User: The target is an SRPBCC family protein from Nitrosopumilales: MQVTVKQTVNASADKIWEILRTFDKVETYISMVTKTELDGQGVGSQRTCTAMNPDGSTSKIVEKLDYLNDDEKTMKISIIDGPLPLNSAVVTIKVGVLEDNKTELEFDAIFDPKPGAEEELKKGFQGVFQAAAQGLEKLAN

The starting minibinder is: QKRKLTKKERKEIFDKLEEIAEDFLNDPDADFEDFQKQFREEAKKLNGAADAFRAFAIFSEVVEARQ

Computed backbone of the complex, before any changes:
């Protein structure tokens, strides 16, 4: 299955990319993430994000950085552990320059859901990508 | 409460969660703590990680939109 979110934000592409390329501190642009723990640096590194669920419980998601290209402002991230009913998931993030302070954020998830989780996972990715785009816009300003 | 939700029950819960979120966003005087409490109480009716992820996404969009 695939979910793509493209969102135009009023922020510098360079500033957004400098935030994203660290592969760290996700809590700074997604408020419901409470902690990011990075293990390693660059491609092959892993981050563990702790999320506060709306019901008051917490979840931990482990992600691996598969690809990072500064010239393209593109990264690819695989979800490798966590509670989500996924057989696989790869997220591609691309930062596109539109104008000096106008950026197109593209989030693309390609995932293999376990049966019965298709709609909820699709809606989950859509909403988190939209939230991340807004959080990145605020953080870069 | 750990039982399987029907497709109809799941839809009703998410429709309510969206309504709670929309009511908060449309009311500039709404209290964030009251919104959070209402959302949490409804979200507790869900079970399973995919449902929780969808609820997390709705809540996250509200938080980022208001702040």
């Amino acid at each position: 299955m695939q979910v793509t979110v493209k969102q135009t934000v009023n922020a510098s592409a360079d500033k957004i990319w400098e935030i994203l390329r660290t592969f760290d501190k996700v809590e700074t642009y997604i408020s419901m993430v409470t902690k990011t723990e990075l293990d390693g640096q660059g491609v092959g590194s892993q981050r563990t994000c702790t999320a506060m669920n709306p019901d008051g419980s917490t979840s931990k998601i482990v992600e691996k950085l598969d690809y990072l290209n500064d010239d393209e402002k593109t990264m690819k991230i695989s979800i490798i552990d966590g509670p989500l009913p996924l057989n696989s998931a790869v997220v591609t993030i691309k930062v596109g320059v539109l104008e000096d302070n106008k950026t197109e954020l593209e989030f693309d998830a390609i995932f293999d859901p376990k049966p019965g989780a298709e709609e909820e996972l699709k809606k989950g990715f859509q909403g988190v990508f939209q939230a991340a785009a807004q959080g990145l816009e605020k953080l870069a300003n | 409460q750990k039982r399987k939700l029907t497709k109809k029950e799941r839809k009703e819960i998410f429709d309510k969660l969206e309504e709670i979120a929309e009511d908060f966003l449309n009311d500039p005087d709404a209290d964030f703590e009251d919104f959070q409490k209402q959302f949490r109480e409804e979200a507790k009716k869900l079970n399973g990680a995919a449902d929780a992820f969808r609820a997390f996404a709705i809540f996250s969009e509200v938080v980022e939109a208001r702040q």

Where does it sit?

Model: All structures and binding outcomes here are computed, not measured. The binder's third helix lies against the target's helical stretch from A117 to K138 and its loops around M32, P54 and L84. Each candidate is compared with the parent, the best design so far.

User: What does E64D do?

Model: Predicted affinity decreases sharply. Binder E64, late in helix 3, hydrogen-bonds to the side chain and backbone of target S31 and forms a salt bridge with target K138. Aspartate loses the bridge and the S31 backbone bond, probably because it is shorter.

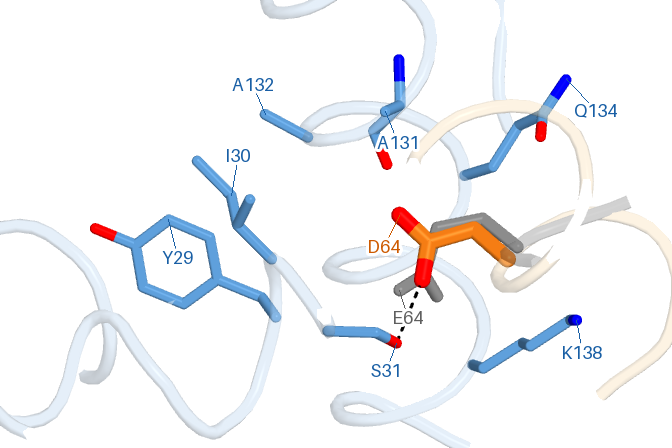
E64D near target S31 and K138, with the old side chain gray, the new one orange and target residues blue. Throughout, dashed lines are the polar contacts of just the one model drawn; a bond that most other predictions lack is treated as absent in the text.

User: And F14I+A50L+F59I?

Model: Computed binding goes down steeply. Binder L50, early in helix 3, adds contact with target E120, while binder R10 in helix 1 loses its salt bridge there, so leucine may crowd that spot. Binder I59 still meets target M32, and binder position 14 is peripheral. No substitution can be blamed individually.

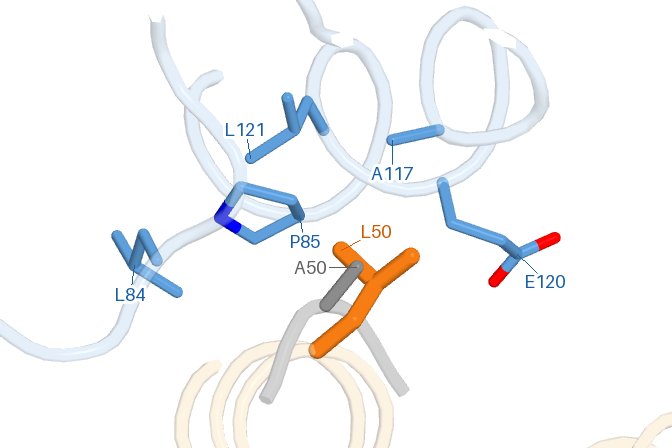
A50L beside target P85, E120 and L121.

User: What about F53L+F56V+V63Y?

Model: This is predicted to weaken binding greatly, leaving no reliable pose. In the parent's helix 3, F53 nestles among target L84, L121, G124, F125 and V128, and F56 against target M32, A51, M52, P54 and V128. Smaller side chains may underfill these hydrophobic patches. Binder V63 only grazes the target.

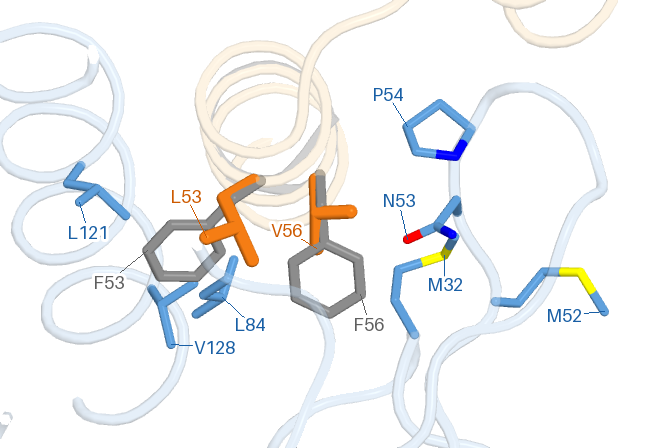
F53L and F56V overlaid on the parent's pose, near target M32, L84 and V128.

User: How does D51N+A55M+A57L fare?

Model: It is expected to reduce affinity markedly, and its placement is uncertain. Binder A57 faces target G124 and G127, where leucine may be too bulky, while binder A55 only brushes target P54. Removing the binder's negative D51 from near target E120 does not rescue the combination.

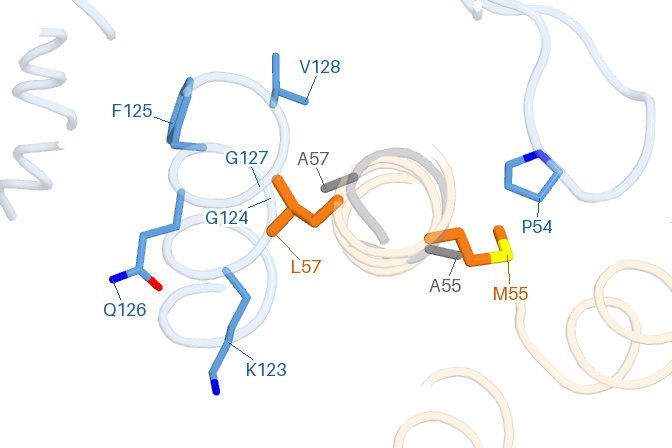
A55M and A57L overlaid on the parent's pose, near target P54, G124 and G127.

User: F39I+R40V+F56I?

Model: Predicted affinity drops heavily, with no dependable pose. All three original residues, in binder helices 2 and 3, touch target P54, so shrinking them together may loosen the hold on that loop.

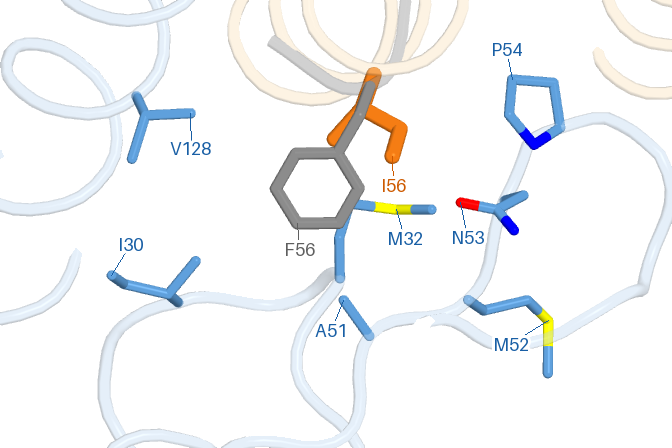
F56I among target M32, P54 and V128.

User: What does F53M do alone?

Model: It is predicted to be very harmful, and the binder cannot be placed with confidence. Flexible methionine presumably cannot replace a flat ring against target L121, G124 and F125.

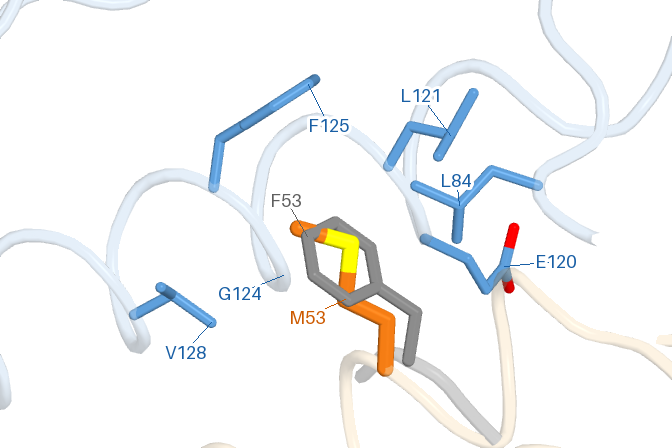
F53M near target L84, L121 and F125.

User: What happens with F14M+D51P+A57H?

Model: Predicted affinity decreases greatly, and the new contacts are uncertain. Proline may disturb binder helix 3, and histidine may not fit against target G124 and G127. Binder F14 has little contact to lose, but the three effects cannot be separated.

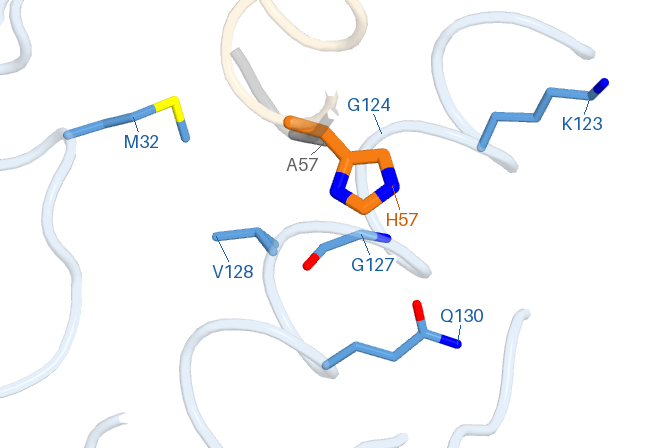
A57H near target G124, G127 and V128.

User: And F53N?

Model: Computed binding falls far below the parent's, again without a trustworthy pose. Small, polar asparagine probably leaves the hydrophobic patch around target L84 and F125 poorly covered.

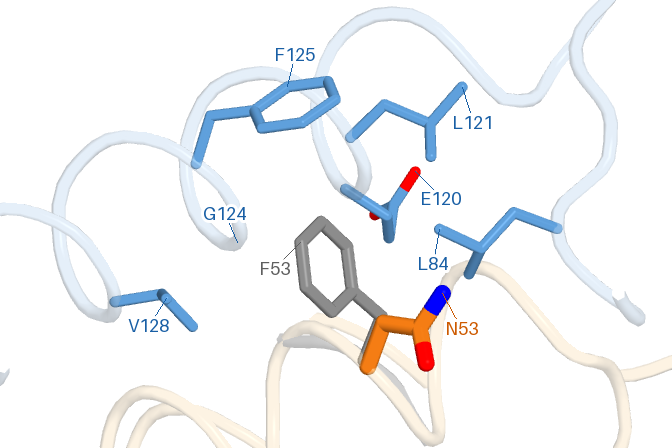
F53N overlaid on the parent's pose, near target L84, L121 and F125.

User: What about A52M?

Model: It is expected to enhance affinity. Binder A52, in helix 3, only skims target P54, whereas methionine lies along target N53, P54 and D55. The longer side chain seems to fill spare room beside this loop, outweighing the loss of binder R40's contacts with target P54 and binder R54's salt bridge to target E120. This candidate becomes the parent.

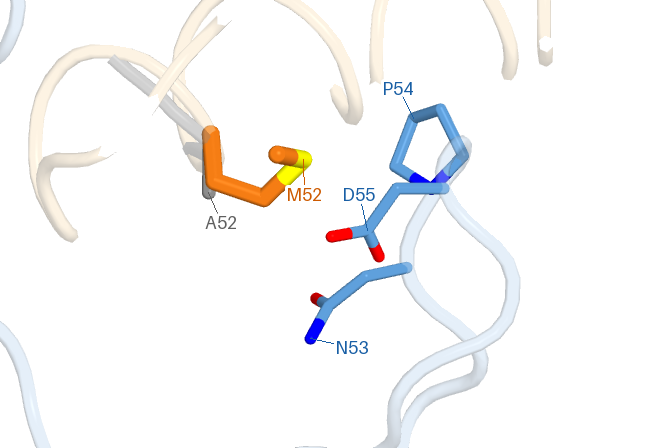
A52M beside target N53, P54 and D55.

User: How does F56I fare alone?

Model: It is predicted to weaken binding severely. Isoleucine keeps target M32 and P54 and adds N53, but loses target A51, M52 and V128. Binder E64 also loses its hydrogen bonds to target S31. The ring seems better able to span the gap between the target's loops and helix.

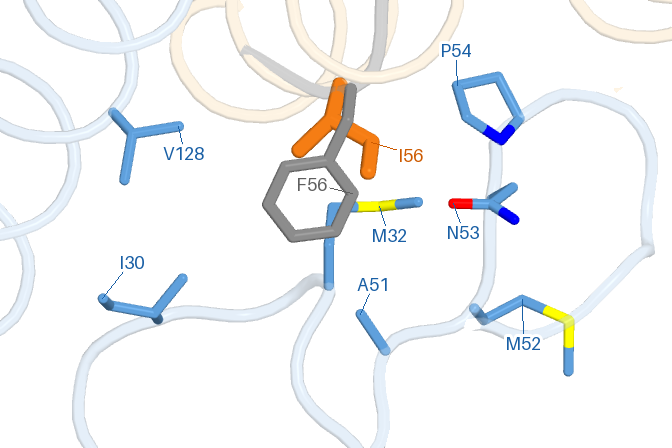
F56I near target M32, A51, M52 and V128.

User: E64L?

Model: Computed binding goes down sharply. Leucine rests against target A131, Q134 and G135, but its side chain can neither hydrogen-bond to target S31 nor pair with target K138. The added packing apparently fails to compensate.

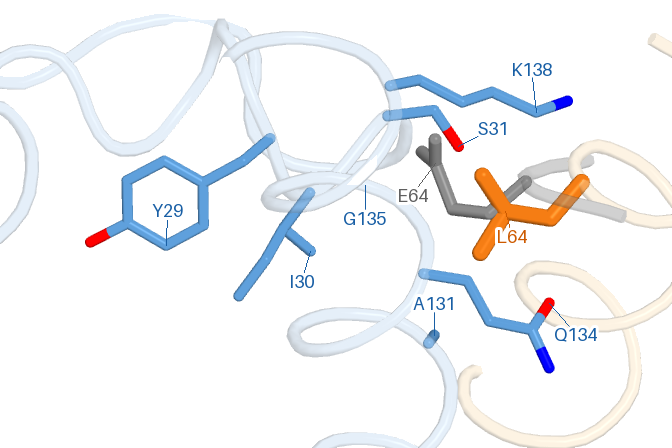
E64L near target S31, A131 and K138.

User: What does R40H do?

Model: This substitution is predicted to be very harmful. In binder helix 2, histidine trades arginine's contact with target D55 for a hydrogen bond to the backbone of target P54, and binder F56 loses touch with target M52. These small changes do not explain so large a drop.

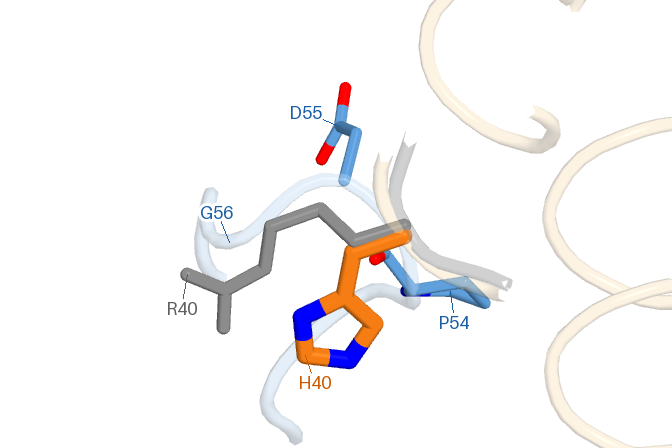
R40H beside target P54 and D55.

User: And R40A+E61L+V63I?

Model: Predicted affinity increases. Binder L61, in helix 3, meets target G127, Q130 and A131 just as glutamate does, but may suit this uncharged surface better. Binder A40 and I63 hardly reach the target, and binder R54 regains its salt bridge to target E120. No single substitution can take the credit, and all three join A52M in the new parent.

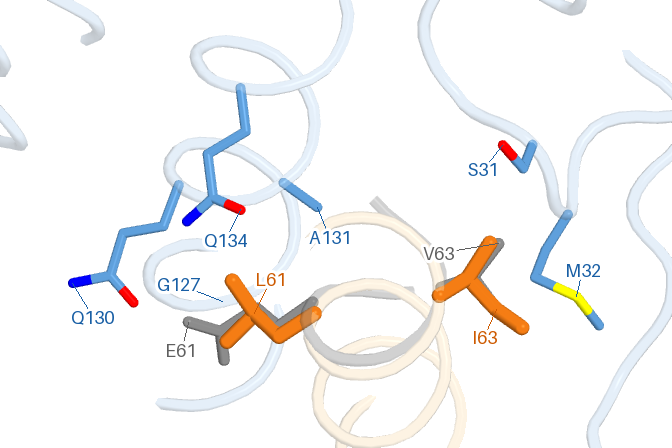
E61L and V63I near target S31, G127, Q130 and A131.

User: What about F53W+R54I+F56L?

Model: It is expected to reduce affinity drastically, with no convincing placement. Tryptophan may overfill one phenylalanine site and leucine underfill the other, while isoleucine cannot reproduce binder R54's salt bridge to target E120.

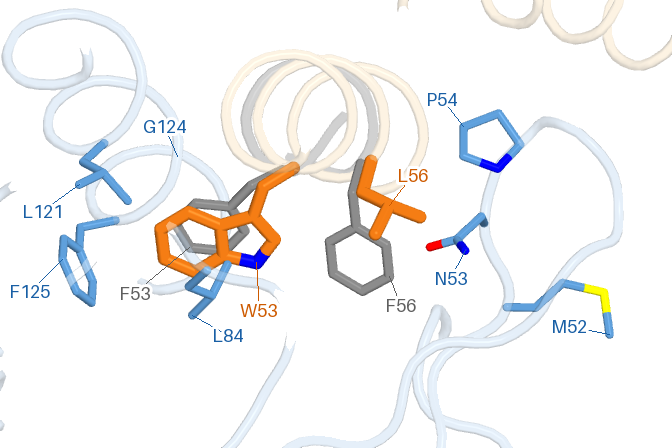
F53W and F56L near target P54, L84 and F125.

User: A40L+R54D+F59L?

Model: Computed binding goes far down, and the pose is unreliable. Aspartate would put a negative charge near target E120, plausibly turning attraction into repulsion. The leucines, both at positions facing the target's P54 loop, may also contribute.

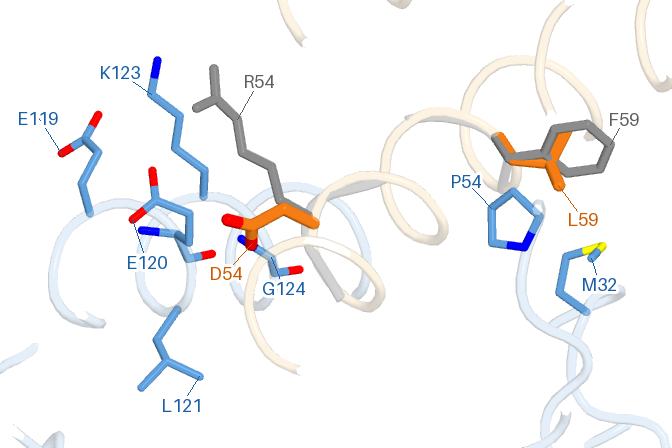
R54D and F59L overlaid on the parent's pose, near target M32, P54 and E120.

User: How does A57G+F59L+E64A fare?

Model: It is predicted to be roughly harmless, with no clear gain, so the parent stays. Binder L59 keeps target M32 and P54, while binder G57 only grazes the target helix. Binder A64 loses the bonds to target S31 and K138 but still meets A131 and Q134. New contacts, from binder A50 to target A117 and from binder A55 and F56 to target P54, may compensate. Glutamate's polar bonds thus appear dispensable in this combination.

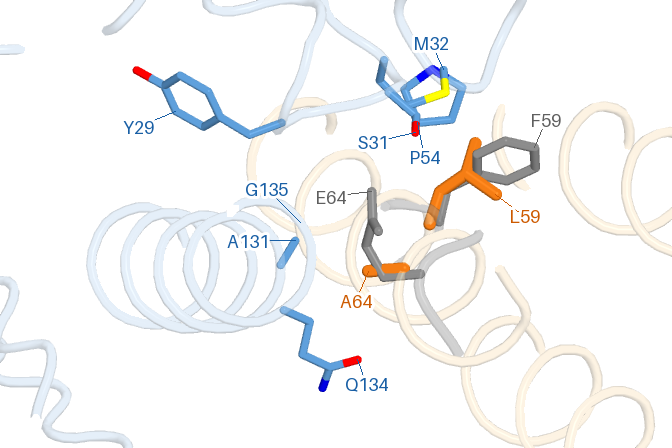
E64A and F59L near target S31, M32, P54 and A131.

User: And A50I+A57V+E64Q?

Model: This is predicted to weaken binding greatly, and the binder shifts. Binder I50 leaves target P85 and L121 for G116, binder V57 moves toward target K123, and binder Q64 retains only target A131. Binder R10 also loses target E120. Branched side chains may be too bulky for the two alanine sites, though their effect is not isolated.

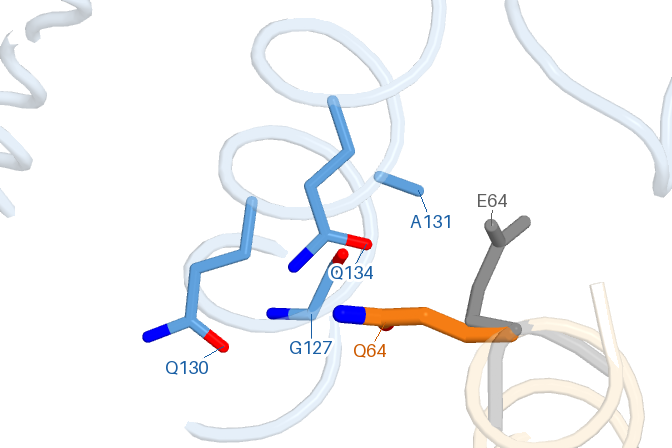
E64Q near target A131 and Q134, with the parent overlaid on the new pose.

User: Which design is best overall?

Model: The one carrying R40A+A52M+E61L+V63I, with predicted affinity far above the starting design's and a confidently modelled interface: QKRKLTKKERKEIFDKLEEIAEDFLNDPDADFEDFQKQFAEEAKKLNGAADMFRAFAIFSLVIEARQ

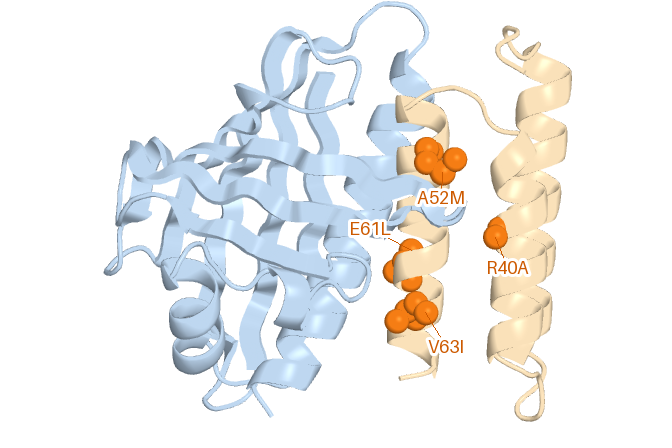
The final complex, with the target pale blue, the binder pale orange and side chains that differ from the start as orange spheres.

User: What does this target want from a binder?

Model: The predictions favor a helix anchored by binder F53, against target L84, L121 and F125, and binder F56, between target M32 and V128. They favor methionine at binder position 52 along the target's P54 loop, and binder L61 against the target helix, at least alongside A40 and I63.

Evidence from combined substitutions suggests keeping binder positions 50 and 57 small, and binder R10 and R54 positive beside target E120. At binder position 64, glutamate reaches target S31 and K138 and is preferred to aspartate or leucine, though alanine is tolerated in one combination. The predictions argue against replacing either anchoring phenylalanine, placing histidine at binder position 40 and, less certainly, adding bulk opposite target G124 and G127.